# Designing a minibinder against 6-carboxy-5,6,7,8-tetrahydropterin synthase

The target is 6-carboxy-5,6,7,8-tetrahydropterin synthase.

Target sequence: MLKTSVTKLFTFEAAHQLPDHNGKCARLHGHSYKLEVTVSGPLQNIGSSDGMVIDFADLSKIVNEQIIDQWDHRFLNDILPFRTTAENLAVETFKRLTQADLTVNRIKLWETSKAYVEVTK

Starting binder sequence: DNNIKVKIKYSVIDDDEIKEHTVTIPFSDFPEVIKELIKKVRKSKTPKAIQRLAANLIAYLLERRGGIVDELWIEEFEII

Computed backbone of the complex, before any changes:
């Protein structure tokens, strides 16, 4: 049986610090984060979304509202109640998007061009 | 006036060397949110206001250098 999913890429810039870290991340710094959101599900069979898992515009609206617009250009430590590691950001992204009724299959978050974390269900 | 002179350290894609740069950004170049933060810092100079301005400056600089800079730190800045 074939399984279908769609993925869209988002970016945001944010600053943070990890106070307990014994390296350079303990200082205030920032990243250009790259976020991939993968949503799975059956193809729709109604209206303009016929043949789609989800309309990419609808996916973008939810991700922008829940994640990008909340975190972009922010000091993450001021708005998040947890240590702002890339792992914790990716897990929080998964939780928020699931609570917004997306069937999230995978969250992939690059903290740098060479380092990413991945959360799957 | 209310320009920002900022000293940064940063790394670029595919280069592990940490680079340093000092830049002066005219007040007029900033979006309104940063303009308001600059005014707040001049009025009160609280550690929280300074930190929030610094965080917004980091995001501003990253956006202008997008796709090239991996990590960026502010070493110091001055409102002049």
């Amino acid at each position: 049986m074939l399984k279908t999913s769609v993925t869209k890429l988002f970016t945001f810039e944010a600053a943070h610090q990890l106070p307990d870290h014994n390296g350079k991340c303990a200082r205030l710094h920032g990243h250009s984060y790259k976020l991939e959101v993968t949503v799975s599900g059956p193809l729709q069979n109604i209206g303009s979304s016929d043949g789609m898992v989800i309309d990419f515009a609808d996916l973008s609206k939810i991700v922008n509202e829940q994640i990008i617009d909340q975190w972009d250009h922010r000091f993450l430590n001021d708005i998040l109640p947890f240590r702002t590691t890339a792992e914790n950001l990716a897990v929080e992204t998964f939780k928020r998007l699931t609570q917004a009724d997306l069937t999230v299959n995978r969250i992939k978050l690059w903290e740098t061009s060479k380092a990413y974390v991945e959360v799957t269900k | 006036d209310n320009n920002i002179k900022v000293k940064i350290k940063y790394s670029v894609i595919d280069d592990d060397e940490i680079k340093e740069h000092t830049v002066t950004i005219p007040f007029s170049d900033f979006p309104e949110v940063i303009k308001e933060l600059i005014k707040k810092v001049r009025k009160s100079k609280t550690p929280k206001a300074i930190q929030r301005l610094a965080a917004n400056l980091i995001a501003y600089l990253l956006e202008r250098r997008g796709g090239i800079v991996d990590e960026l730190w502010i070493e110091e800045f001055e409102i002049i």

All structures and binding outcomes here are computational predictions, and none has been measured in the laboratory.

## 1. What happens when the binder's Gln51 changes to Trp?

The mutation is predicted to leave binding about the same. Gln51, in the second helix, rests against the target's Phe75. The larger tryptophan keeps that contact and also reaches the target's Gln17 and Leu28, yet touching more surface brings no clear benefit. The starting sequence remains the working design.

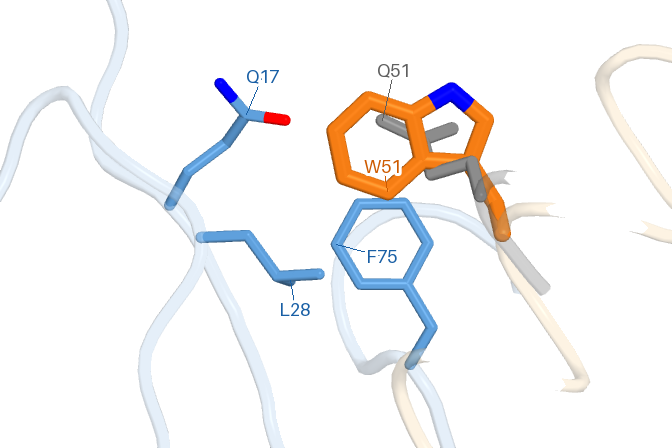
Gln51 to Trp beside Gln17, Leu28 and Phe75, with the old side chain gray, the new one orange and target residues blue. Here and below, any dashes link polar atoms that lie close in one sampled model; the discussion ignores those that don't recur across predictions.

## 2. What about Glu63 to Ala together with Glu75 to Asp?

Predicted binding hardly moves, and neither mutation is kept. In the second helix, Glu63 lies against the target's His73 and hydrogen-bonds to it, whereas alanine only grazes it. In the third strand, the shorter Asp75 preserves the salt bridge to the target's Arg27. The binder's Arg52 also gains a salt bridge to the target's Asp78, so the hydrogen bond is either dispensable or compensated for.

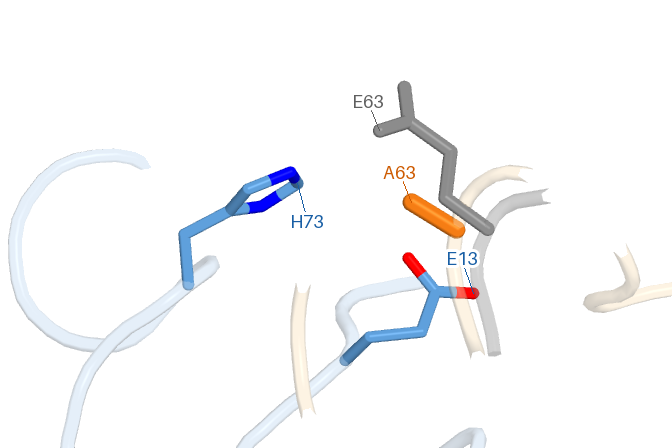
Glu63 to Ala, with the target's Glu13 and His73.

## 3. How does the binder respond to Arg52 to Pro and Leu72 to Ile?

This pair is predicted to impair binding and is dropped. Beforehand, Arg52 sits in the second helix near a like charge, the target's Arg74, and Leu72 in the third strand makes a backbone hydrogen bond with the target's Gly30. The variant cannot be placed reliably on the target. Proline lacks the backbone NH that a helix relies on, which makes it a plausible culprit, but isoleucine may contribute too.

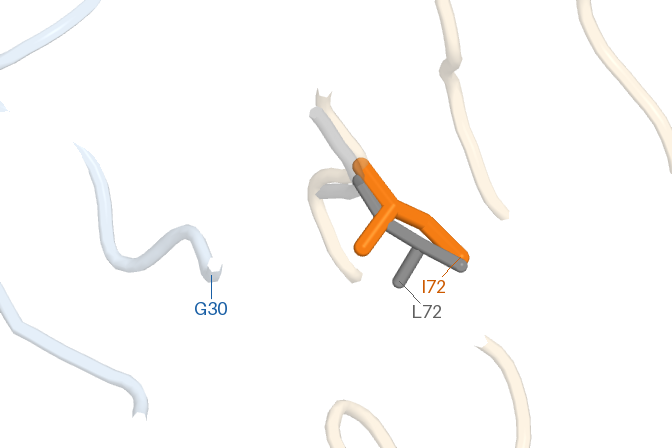
Leu72 to Ile, with the target's Gly30.

## 4. What does Ala59 to Val do?

It is predicted to improve binding, and Val59 enters the working design. This second-helix alanine touches the target's Glu13 and His73, while valine contacts Ala14 and His73. Elsewhere, the binder's Ala55 meets the target's Leu28, Asp70 settles against the target's Ser113, and Arg52 trades its proximity to the target's Arg74 for a salt bridge with Asp78. A little more nonpolar bulk probably seats the helix better.

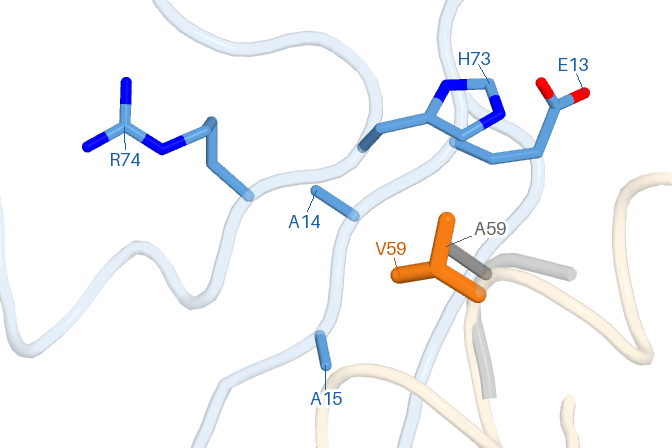
Ala59 to Val among the target's Glu13, Ala14, Ala15, His73 and Arg74.

## 5. What follows from Asp16 to Trp and Leu72 to Thr?

Together they are predicted to impair binding, so the working design stands. Asp16, in a binder loop, forms a salt bridge with the target's Lys114, but the uncharged tryptophan finds no lasting partner. The binder's Asp70 pairs with that lysine instead. Thr72 retains the backbone bond to the target's Gly30, leaving the lost charge, the small polar side chain at 72, or both as possible causes.

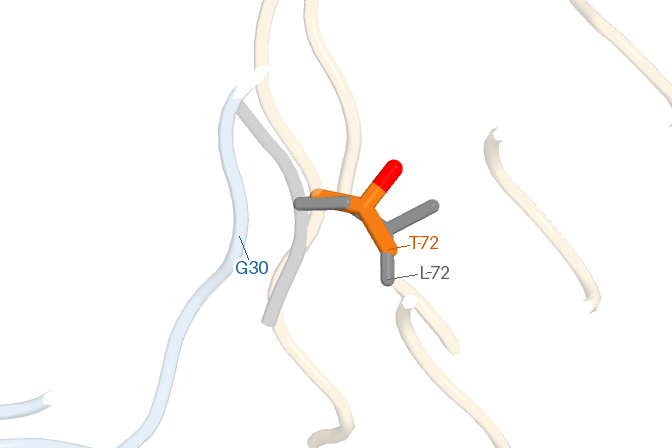
Leu72 to Thr, with the target's Gly30.

## 6. How do Lys48 to Arg and Val69 to Ala fare?

The pair is predicted to improve binding, and both are carried forward. In the second helix, Arg48 maintains lysine's salt bridge with the target's Asp78, and its guanidinium group is well suited to a carboxylate. Loop position 69 only brushes the target's Ser32, before and after. The binder's Asp14 gains a hydrogen bond to the target's Ser113, while Ile13, Leu62 and Glu63 each lose some packing. Neither mutation can be credited alone.

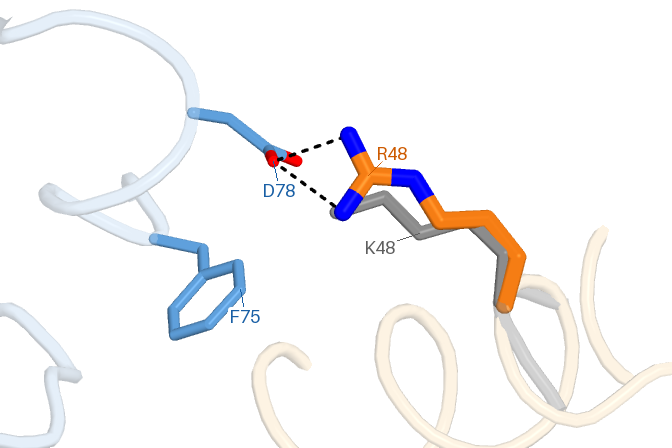
Lys48 to Arg, with the target's Phe75 and Asp78.

## 7. What comes of Ile13 to Val and Leu72 to Met?

Binding is predicted to stay much as it was, and the pair is set aside. First-strand position 13 just skims the target's Ser113 with either residue. Met72 keeps the backbone bond to the target's Gly30, although the binder's Ile58 loses touch with the target's Ala15. Methionine, long and nonpolar, appears to be a reasonable stand-in for leucine.

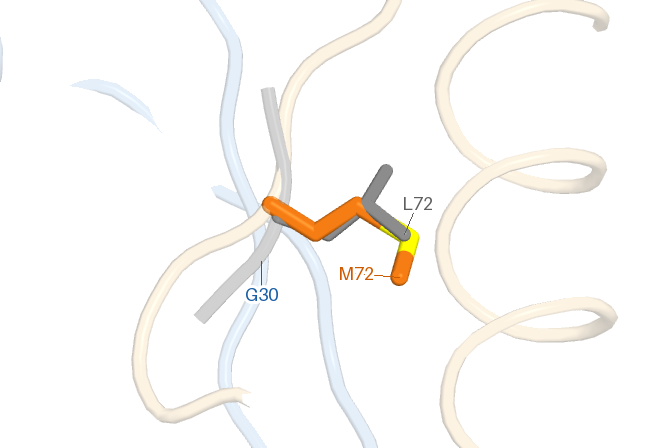
Leu72 to Met, with the target's Gly30.

## 8. What is the effect of Leu62 to Asn?

This mutation is predicted to impair binding and is not kept. From the second helix, Leu62 lies against the target's Gly30 and His31. Asparagine gives up that packing and hydrogen-bonds to the target's Ser32. Other hydrogen bonds appear nearby, while those from the binder's Asp14 to the target's Ser113 and from Asp70 to the target's Ser32 backbone disappear. The new polar contacts seem a poor exchange for leucine's nonpolar cover.

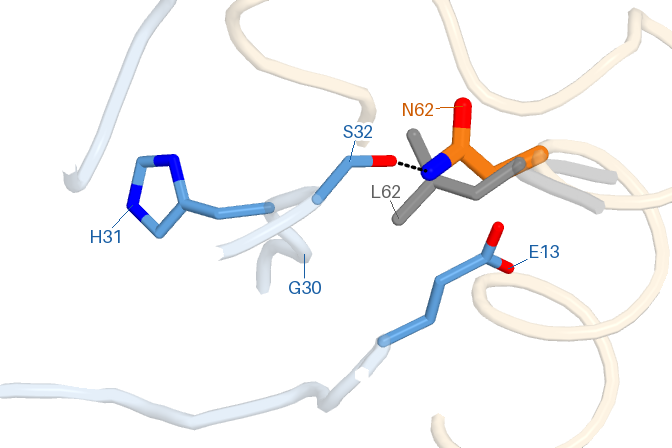
Leu62 to Asn, with the target's Glu13, Gly30, His31 and Ser32.

## 9. Does Asp15 to Gln make a difference?

Predicted binding is essentially unchanged, so Asp15 stays. This loop residue has only marginal contact with the target's Lys114, as does glutamine. A charge that is near a partner without engaging it apparently contributes little.

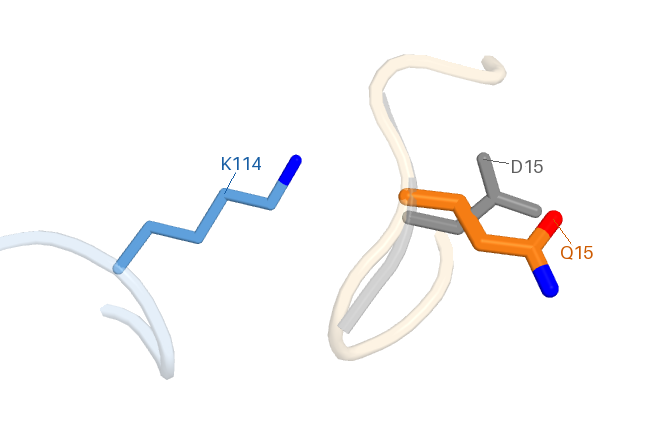
Asp15 to Gln, with the target's Lys114.

## 10. What happens with Leu72 to Lys?

Lysine is predicted to impair binding, and the working design keeps leucine. The backbone bond to the target's Gly30 survives. However, the binder's Asp14 loses its hydrogen bonding to the target's Ser113 and Ile58 leaves the target's Ala15, even as Leu62 regains the target's Glu13. Because this step changes only position 72, it shows that the side chain matters. Given that methionine is tolerated, a nonpolar residue may help support the binder's strand.

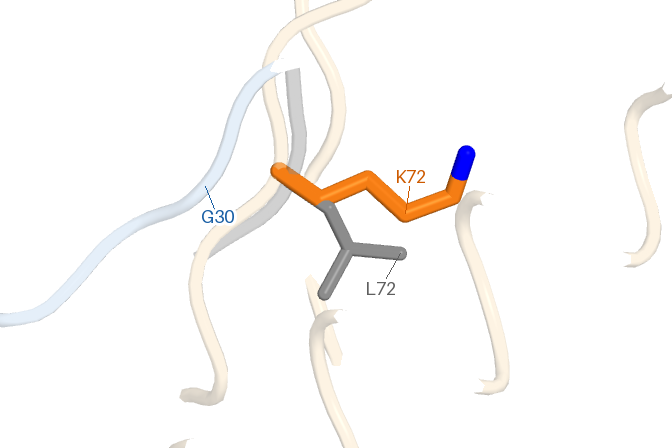
Leu72 to Lys, with the target's Gly30.

## 11. How does the design take Arg48 to Tyr and Leu72 to Ser?

The combination is predicted to impair binding and is discarded. Tyr48 hydrogen-bonds to the target's Asp78 but cannot supply arginine's charge. Ser72 keeps the backbone bond to the target's Gly30, while the binder's Asp14, Ile58 and Glu71 lose contacts with the target's Ser113, Ala15 and Thr112, respectively. Either mutation could be responsible, and the result fits a dislike of polar side chains at 72.

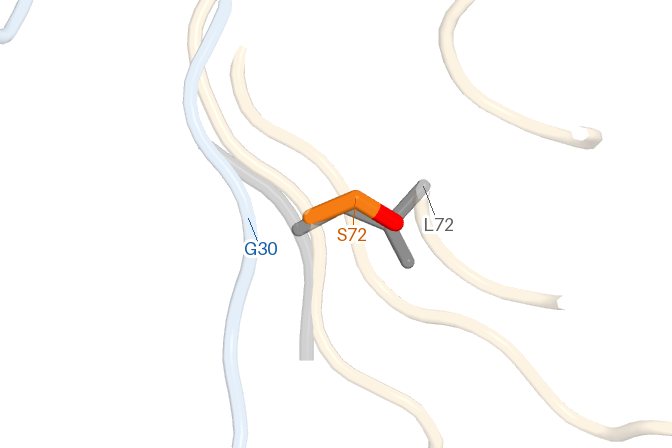
Leu72 to Ser, with the target's Gly30.

## 12. What do Gln51 to His and Ala55 to Leu bring?

They are predicted to impair binding, and neither is retained. These second-helix residues keep their target partners: Phe75 for position 51, and Leu28 and Phe75 for position 55. Farther away, the binder's Arg48 loses its salt bridge to the target's Asp78 and Asp14 lets go of the target's Ser113, despite gains that include a salt bridge from Asp15 to the target's Lys114. Leucine may be too bulky and shift the helix, though histidine's part cannot be separated out.

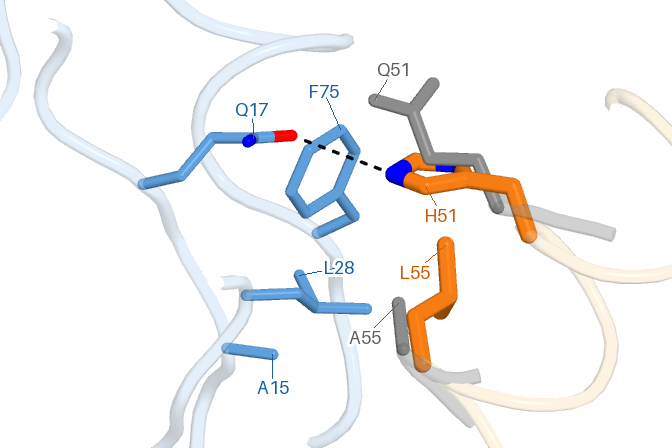
Ala55 to Leu and Gln51 to His, with the target's Ala15, Gln17, Leu28 and Phe75.

## 13. Where does Ala54 to Glu lead?

It is predicted to improve binding, so Glu54 joins the working design. Alanine in the second helix scarcely reaches the target's Leu28, whereas glutamate lies against it. No salt bridge forms, which suggests that the useful feature is side-chain length.

The binder's Gln51 also gains a hydrogen bond to the target's Gln17, Val59 reaches the target's Ala15, and Leu62 exchanges the target's His31 for Glu13. Hydrogen bonding between the binder's Asp14 and the target's Ser113 disappears here too, so its loss is unlikely to explain the earlier setbacks by itself.

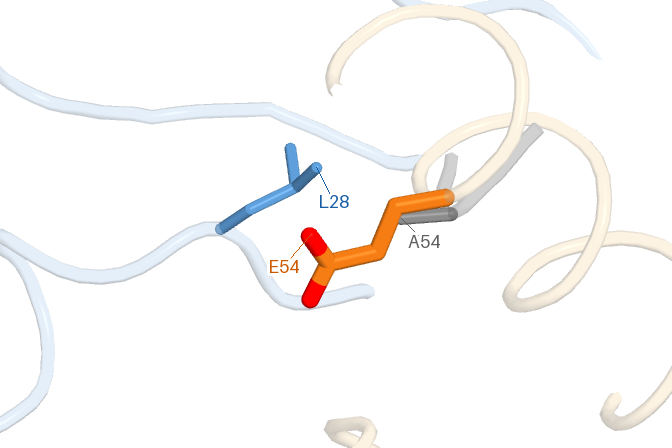
Ala54 to Glu, with the target's Leu28.

## 14. What results from Ile34 to Val and Ile68 to Lys?

The two are predicted to improve binding and become part of the working design. Position 34, in the first helix, makes no persistent target contact with either residue. In a loop, Ile68 rests on the target's Ser32, which lysine only brushes. The contacts do not explain the gain or show which mutation provides it.

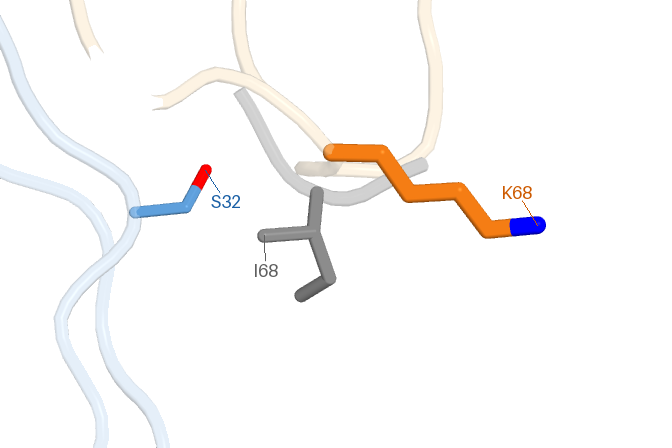
Ile68 to Lys, with the target's Ser32.

## 15. What about Glu63 to Asp with Lys68 to Arg?

Predicted binding holds roughly level, and the working design is unchanged. Arg68 packs against the target's Ser32 and hydrogen-bonds to its backbone. Asp63 still touches the target's His73 and adds a hydrogen bond involving the backbone with the target's Glu13, but it also brings its negative charge close to that glutamate. The added bonds and the repulsion may cancel, or each may matter little.

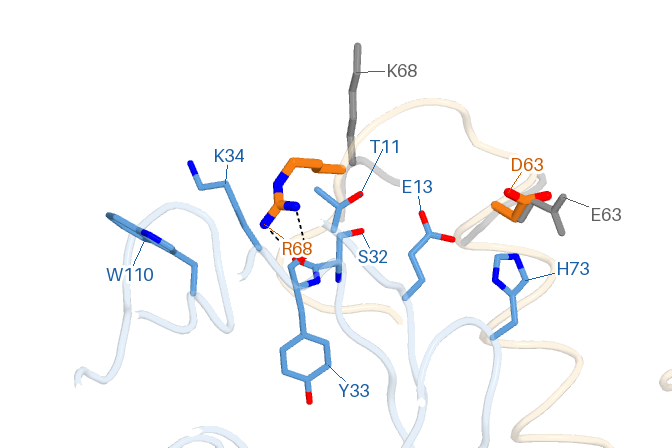
Lys68 to Arg and Glu63 to Asp, with target residues including Glu13, Ser32 and His73.

## 16. How does Gln51 to Leu compare?

The prediction shows no clear change in binding, and Gln51 stays. Leucine keeps the contact with the target's Phe75 but cannot hydrogen-bond to its Gln17. Taken with the tryptophan of step 1, this suggests that position 51 accepts varied side chains and that the hydrogen bond is optional.

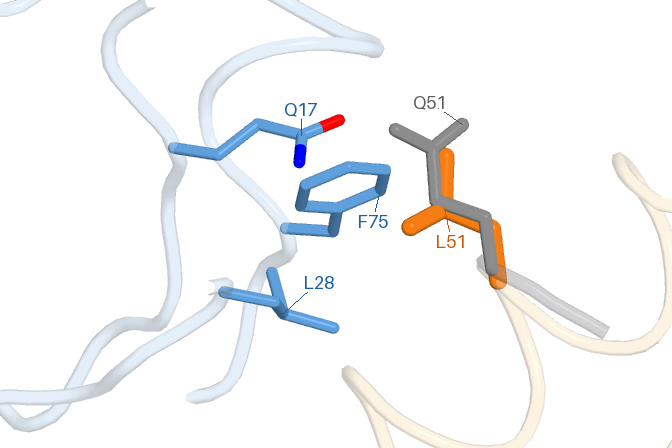
Gln51 to Leu, with the target's Gln17, Leu28 and Phe75.

## 17. Does Ile4 to Val change anything?

It is predicted to leave binding about where it was and is not adopted. This loop residue near the binder's N-terminus has no stable target contact in either form, so removing a methylene group has little to disturb at the interface.

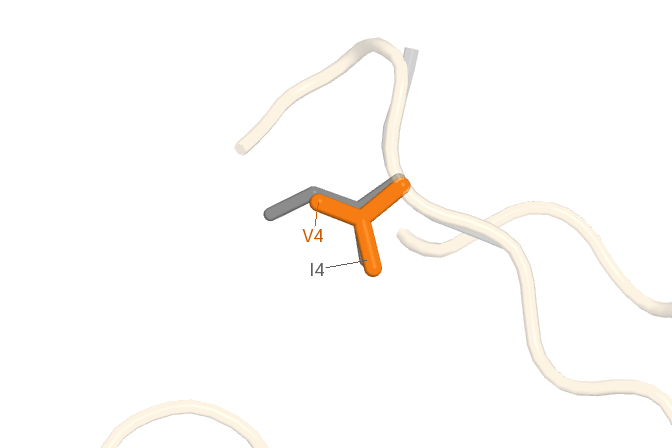
Ile4 to Val, with no target residue near enough to be drawn.

## 18. What happens when Ile58 changes to Arg?

Arginine is predicted to impair binding severely and is rejected. Ile58, in the second helix, nestles against the target's Ala15, Leu28 and His29. With arginine, no trustworthy arrangement of the complex emerges. A long, charged side chain probably cannot fit this largely nonpolar site, where it would also have to shed water.

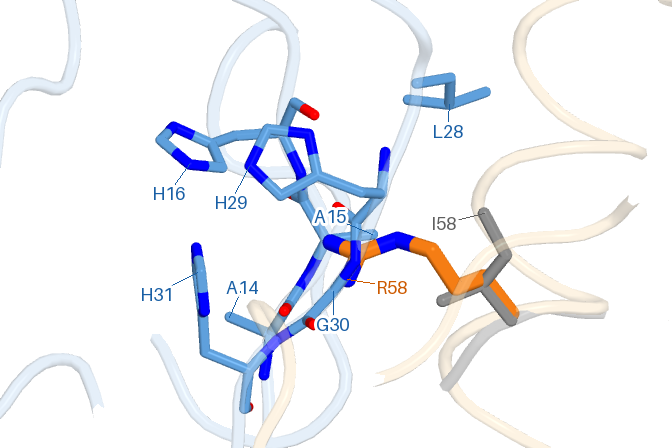
Ile58 to Arg, overlaid on the working design's pose, with target residues including Ala15, Leu28 and His29.

## What does this target want from a binder?

The best design is the one reached in step 14, carrying Ile34 to Val, Lys48 to Arg, Ala54 to Glu, Ala59 to Val, Ile68 to Lys and Val69 to Ala. It is predicted to bind far better than the starting design, with a confidently modelled interface.

Final binder sequence: DNNIKVKIKYSVIDDDEIKEHTVTIPFSDFPEVVKELIKKVRKSKTPRAIQRLEANLIVYLLERRGGKADELWIEEFEII

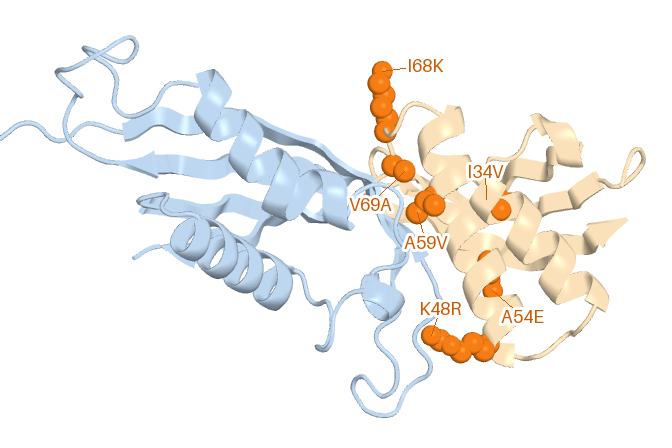
The final complex, with the target pale blue, the binder pale orange and side chains that differ from the start as orange spheres.

The predictions favor a helix with a nonpolar center: Ile58 against the target's Ala15, Leu28 and His29, Val59 against its Ala14, Ala15 and His73, and Leu62 against its Glu13 and Gly30. They also favor a side chain at binder position 54 long enough to reach the target's Leu28. Keeping 55 small is the cautious choice, while 51 and 63 appear more forgiving.

Beside the helix, the binder's third strand bonds to the target's Gly30 through the backbone of position 72, where leucine or methionine is preferred. The binder's Asp70 engages the target's Ser113, and Glu71 and Trp73 engage its Arg27 and His29, though these residues are never varied. Complementary charges complete the modelled interface, with the binder's Arg48 and Arg52 facing the target's Asp78 and Asp16 facing its Lys114.

The predictions argue against arginine at binder position 58, asparagine at 62 and lysine at 72. On the weaker evidence of paired mutations, they also discourage proline at 52, small polar residues at 72 and removing the charges at 16 and 48. Overall, they favor well-fitted nonpolar packing over extra hydrogen bonds gained at its expense.